# Substitutions in a helical minibinder against ZapA

The binder covered a largely hydrophobic surface of the cell division protein ZapA from Prevotellaceae, formed by helices and adjoining strands and bordered by charged side chains. All structures and outcomes described here were computed, and none was measured in the laboratory.

Target sequence: MAKGTNRLNIHVGGCEFEVHVPKKKEQIYLMAAEYVDKKIDAYMDAFVRIPLPQKSMQEVLLMAIYDIALGSIETRQSLENNSILDKIKNTY

The starting binder, with 67 residues in two helices, was the first lead: MSEKEKLKELARELIDLSAEEMELFMEEYERRSDDDDDDDDDDAILMNIANLDIAHKIAESFLNKFF

The predicted pose of the binder on its target:
């Protein structure tokens, strides 16, 4: 019986990675891989899989990855703002 | 100047950005763990750490395979 970490093979954006994650976090990583893959595919449909593409496949891949990082920055800022509001509410 | 060099610079930027944001998320997760509170924000933090980890690995793979 394996406890602790699992070896997980992730297939995203034409790339394959091996990651070692805690067993409890395996589902989160699978969900993240699906999310990232869907984002990449949406960008490919919008910019590459059209009659007259203006951007290379390589550029569009990096654009999709940048979108993910930007969304994460926005999420972190939102969490910080909510934490401030919760502290105000908890103060008399 | 070249398209290839622009893509290298973008990939390096993404490697740095994803690593920095992962560290910031990990610090936020540690702060929330002290509260001993099991809320939905912890799941969002862990999901974004995973998203950034995957993005980081893709950017590294891109540099290694395509340049």
């Amino acid at each position: 019986m394996a406890k602790g970490t699992n070896r997980l093979n992730i297939h995203v954006g034409g790339c394959e990675f091996e990651v070692h994650v805690p067993k409890k976090k395996e589902q989160i990583y699978l969900m993240a891989a699906e999310y990232v893959d869907k984002k990449i595919d949406a960008y490919m449909d919008a910019f590459v899989r059209i009659p007259l593409p203006q951007k290379s496949m390589q550029e569009v891949l990096l654009m999709a990855i940048y979108d993910i990082a930007l969304g994460s920055i926005e999420t972190r800022q939102s969490l910080e703002n909510n934490s401030i509001l919760d502290k105000i509410k908890n103060t008399y | 100047m070249s398209e290839k060099e622009k893509l290298k610079e973008l990939a390096r930027e993404l490697i740095d950005l994803s690593a920095e944001e992962m560290e910031l998320f990990m610090e936020e997760y540690e702060r929330r763990s002290d509260d001993d509170d099991d809320d939905d924000d912890d799941d969002a933090i862990l999901m974004n750490i995973a998203n950034l980890d995957i993005a980081h690995k893709i950017a590294e793979s891109f540099l290694n395979k395509f340049f």

Substitutions always refer to the binder.

## 1. F25T, Y29W, A55G

Binder F25 rested on ZapA S72 and R76, while Y29 and A55 grazed ZapA K25 and I65, respectively. Relative to the starting design, predicted binding deteriorated sharply. No reliable complex emerged, so contacts could not explain the result.

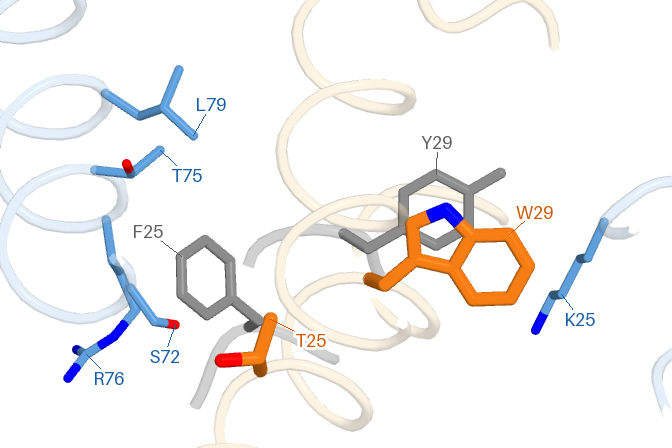
F25T and Y29W near ZapA K25, S72 and R76, with old side chains gray, new ones orange and target residues blue. Dashes in these pictures mark polar contacts in a single prediction; the description keeps to bonds found in a majority of the models.

## 2. L10I, R32V, K57Y

Binder L10 contacted ZapA L62, R32 had no stable partner, and K57 lay on target strand residues F17 and V19. This variant was predicted to bind far less tightly than the current lead. Its placement was uncertain, and no single substitution could be blamed.

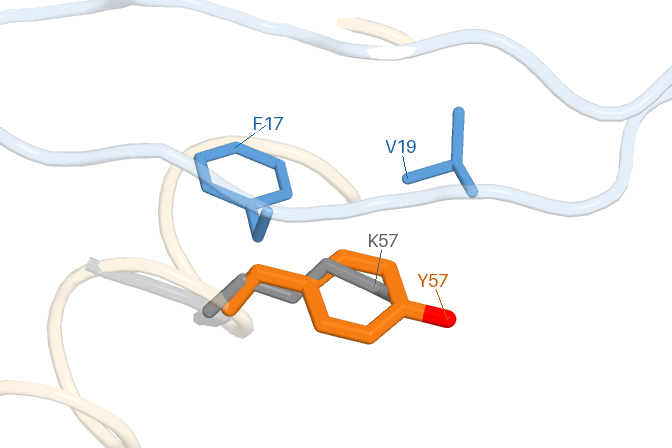
K57Y beside ZapA F17 and V19.

## 3. L24W, N51I

In helix 1, L24 touched ZapA R76; in helix 2, N51 touched ZapA Y35. Introducing the pair raised predicted affinity, and both were carried forward. W24 spanned target R76, L79 and E80, and I51 met target A32 and Y35. A broader ring and a nonpolar replacement for the amide probably buried more surface, although their contributions were not separated.

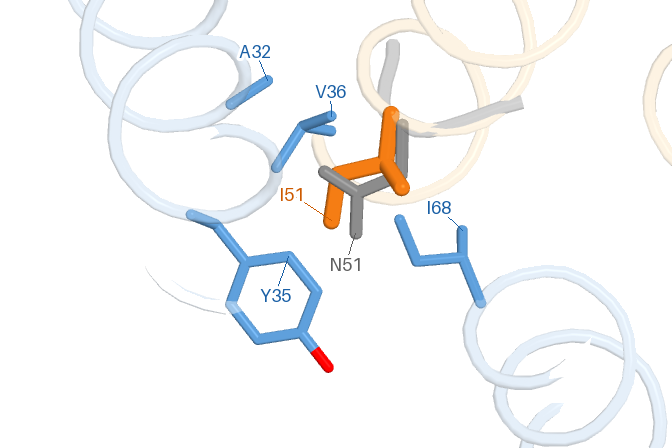
N51I among ZapA A32, Y35, V36 and I68.

## 4. D53T, K57G, I58L

In helix 2, D53 hydrogen-bonded to ZapA Y29, K57 covered ZapA F17 and V19, and I58 sat among ZapA V12, F17, L61 and I65. The changes seemed to help modelled binding, and this design became the current lead. T53 lost the hydrogen bond but contacted target V19 and Y29, G57 made little contact, and L58 met target V12, C15, F17 and I65. Removing charges beside this hydrophobic patch and reshaping the aliphatic side chain may together have improved the fit.

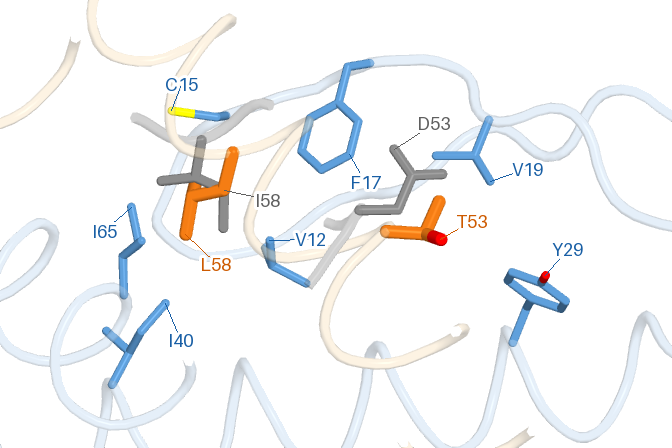
I58L and D53T near ZapA V12, C15, F17, V19, Y29 and I65.

## 5. E3Y, L7I, F62H

Binder E3 lay near the like-charged ZapA E59, L7 touched ZapA E59 and L62, and F62 covered ZapA Q58, L61 and L62. Against the current lead, computed binding deteriorated greatly. Y3 hydrogen-bonded to target E59, but I7 made only glancing contacts and H62 retained only target Q58. Lost hydrophobic packing around target L62 probably outweighed the new bond.

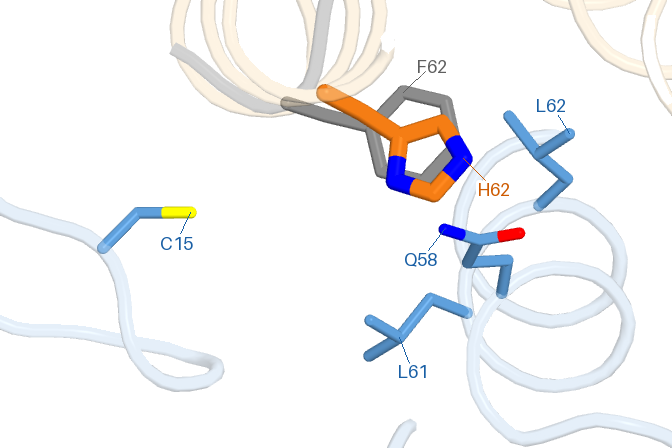
F62H near ZapA Q58, L61 and L62.

## 6. W24Q, L58Y

Binder W24 lay against ZapA R76 and L79, and L58 occupied the pocket of ZapA V12, C15, F17 and I65. The variant was expected to bind much less tightly than the current lead. Q24 kept only target R76, while Y58 additionally reached target G13 and I40. Binder L10 and L14 both lost target L62, suggesting that the bulky tyrosine may have displaced the binder.

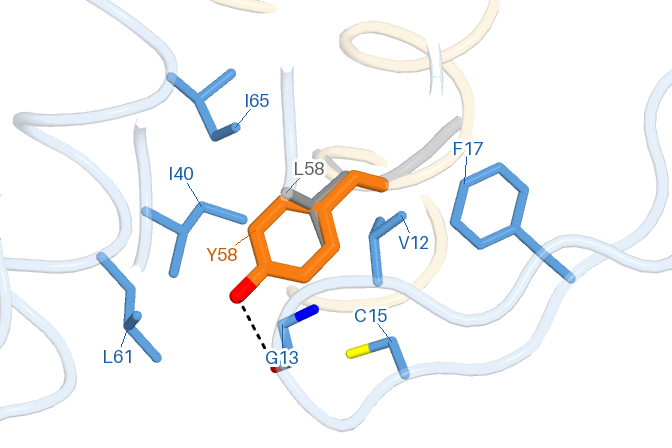
L58Y among ZapA V12, G13, C15, F17, I40 and I65.

## 7. L10E, R32M

In helix 1, L10 packed against ZapA L62 and R32 brushed ZapA L79. Introducing these substitutions lowered predicted affinity. E10 scarcely reached target L62, and M32 found no consistent partner. A carboxylate was probably a poor neighbour for the target's leucine.

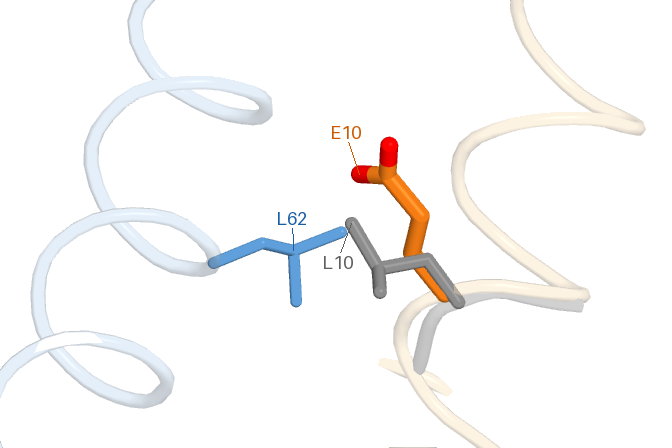
L10E beside ZapA L62.

## 8. W24K, I51V, G57K

Binder W24 covered ZapA R76 and L79, I51 contacted ZapA A32, Y35 and I68, and G57 skimmed ZapA F17. The changes seemed to hurt modelled binding. K24 placed a positive charge beside target R76, and the shorter V51 lost target I68. These costs apparently exceeded any benefit from K57 regaining target F17 and V19, or from a new salt bridge between binder D43 and target K25.

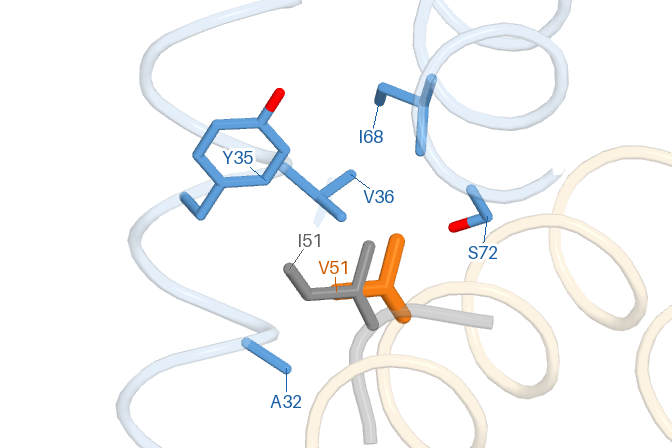
I51V near ZapA A32, Y35 and I68.

## 9. L7Q, F62Y

Binder L7 touched ZapA E59 and L62, and F62 touched ZapA Q58, L61 and L62. Relative to the current lead, predicted binding deteriorated. Q7 lost target E59, and Y62 lost target L61. Both added polar groups around the target's leucines, where burial was probably unfavorable.

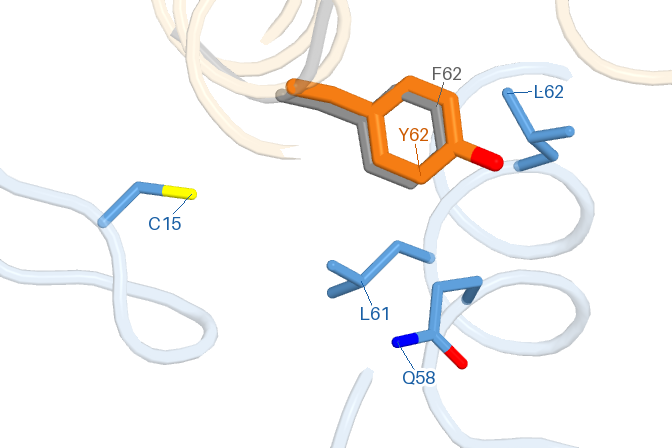
F62Y near ZapA Q58, L61 and L62.

## 10. L14Y, F25D

In helix 1, L14 nestled among ZapA L62, I65 and Y66, and F25 lay over ZapA S72, T75 and R76. This design was predicted to bind far more weakly than the current lead. Y14 shifted to target I65 and A69, while D25 hardly engaged target R76 despite its opposite charge. Disrupted packing at both sites was the likely cause.

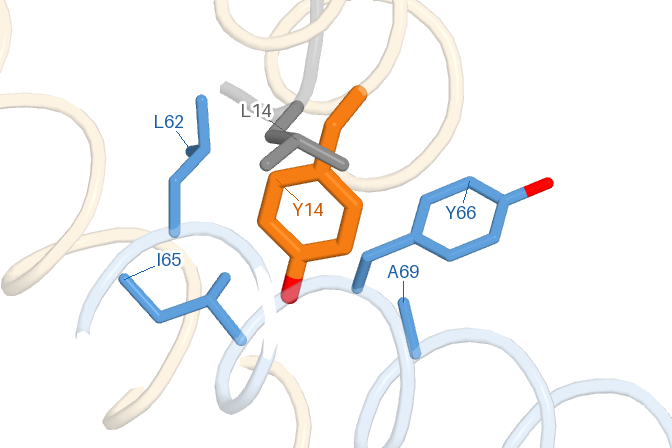
L14Y among ZapA L62, I65, Y66 and A69.

## 11. L14P, A50I, L58M

Binder L14 contacted ZapA L62, I65 and Y66, A50 met ZapA Y29, and L58 filled the pocket beside ZapA F17. Introducing all three greatly lowered computed affinity. No dependable binding geometry was obtained. Proline may have broken helix 1, but its effect was not isolated.

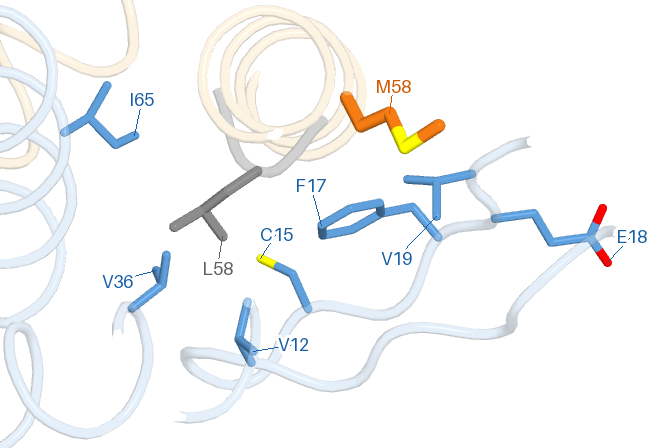
L58M, overlaid on the earlier design's pose, near ZapA V12, C15, F17 and I65.

## 12. L7N, E21K

Binder L7 touched ZapA E59 and L62, while E21 hydrogen-bonded to ZapA S72, contacted ZapA I73 and formed a salt bridge with ZapA R76. The changes seemed to hurt predicted binding severely. N7 kept both neighbours, but K21 lost its former partners, and binder W24 left target R76 and L79. Charge reversal near the arginine plausibly loosened this region.

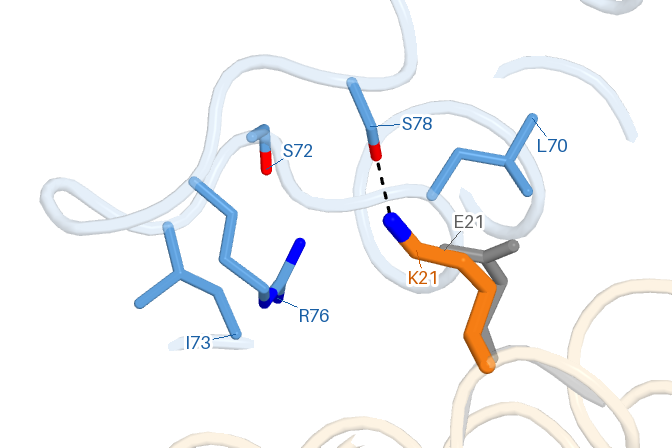
E21K near ZapA L70, S72, I73 and R76.

## 13. L17Y, A55G

Binder L17 rested on ZapA A69, and A55 on ZapA I68. Compared with the current lead, modelled binding deteriorated steeply. Y17 added target I73, which binder E21 lost, and G55 gave up target I68. The larger ring may have crowded its neighbours, while glycine may have left a gap and destabilized helix 2.

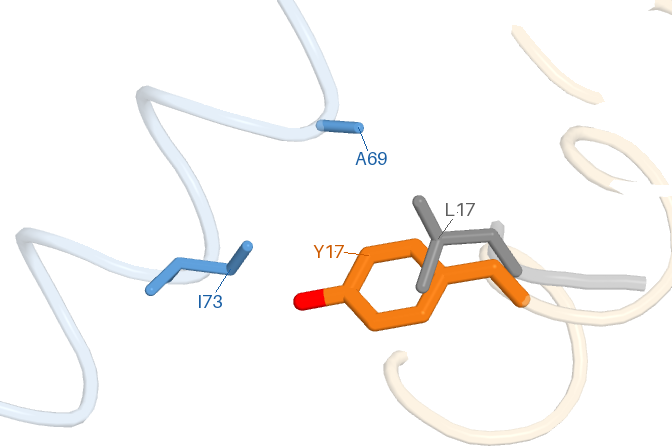
L17Y beside ZapA A69 and I73.

## 14. L58Y, F66I

Binder L58 sat among ZapA V12, C15, F17 and I65, and F66 touched ZapA Q58. The variant was expected to bind much less tightly than the current lead. I66 kept its partner, and Y58 again reached target G13 and I40, but binder E21 lost target S72 and binder I51 lost target I68. Together with design 6, this suggested that tyrosine overfilled the pocket.

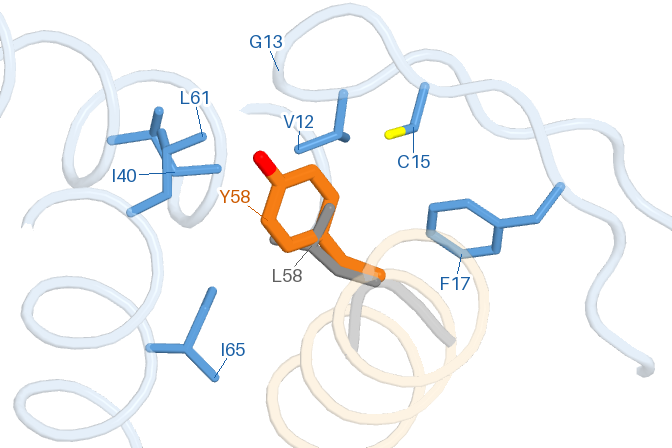
L58Y near ZapA G13, C15, F17 and I40.

## 15. F25I, I51V, L58F

Binder F25 covered ZapA S72, T75 and R76, I51 met ZapA A32, Y35 and I68, and L58 occupied the pocket by ZapA F17. Introducing these substitutions sharply lowered predicted affinity. I25 had no stable contact, V51 lost target I68, and F58 added target G13, I40 and L61. Lost packing and an oversized ring probably both contributed.

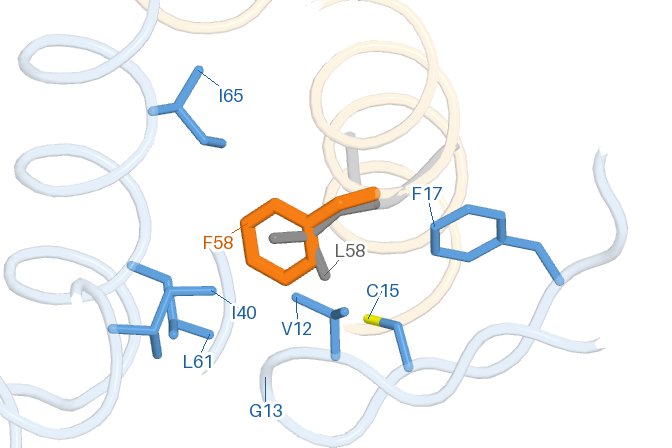
L58F among ZapA G13, F17, I40, L61 and I65.

## 16. E3K, D43E

Binder E3 lay close to the acidic ZapA E59, and D43 grazed ZapA I28. The changes seemed to help computed binding, and both were retained. K3 formed a salt bridge with target E59, whereas E43 remained marginal. Turning repulsion into attraction was the likelier explanation, although neither substitution was tested alone.

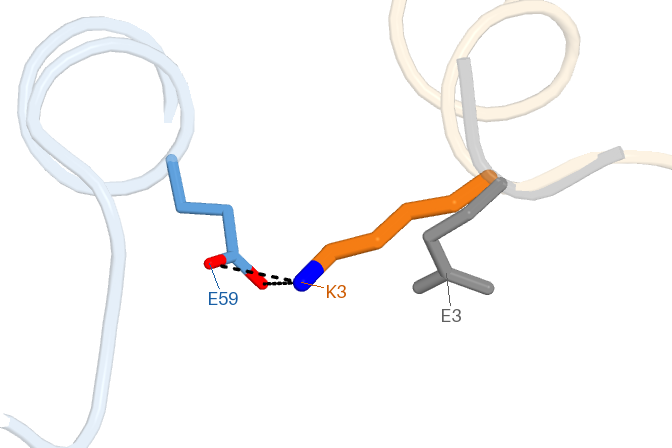
E3K beside ZapA E59.

## The resulting binder

Design 16 was the best overall, carrying E3K, L24W, D43E, N51I, D53T, K57G and I58L. Its interface was modelled with confidence, and its predicted binding was far better than that of the starting design.

Final sequence: MSKKEKLKELARELIDLSAEEMEWFMEEYERRSDDDDDDDDDEAILMNIAILTIAHGLAESFLNKFF

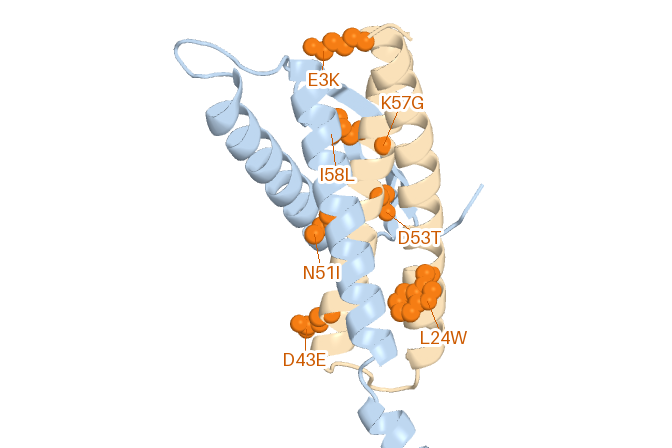
The final complex, with ZapA pale blue, the binder pale orange and side chains that differ from the start as orange spheres.

## What the predictions favored

Because substitutions came in groups, preferences at single positions remained inferences. In binder helix 1, the predictions favored leucines at 7, 10, 14 and 17 along the target helix bearing L62 and A69, and aromatics at 24 and 25 over target R76. They also favored complementary charges, with binder K3 facing target E59 and binder E21 facing target R76.

In helix 2, they favored isoleucine at 51 and alanine at 55 against target I68, small uncharged residues at 53 and 57, leucine at 58 in the pocket beside the target strands, and phenylalanine at 62 on target L61 and L62.

Designs fared worse in the predictions when they carried aromatics at binder positions 14, 17 or 58, polar replacements for the hydrophobic anchors, lysine near target R76, proline at 14 or glycine at 55.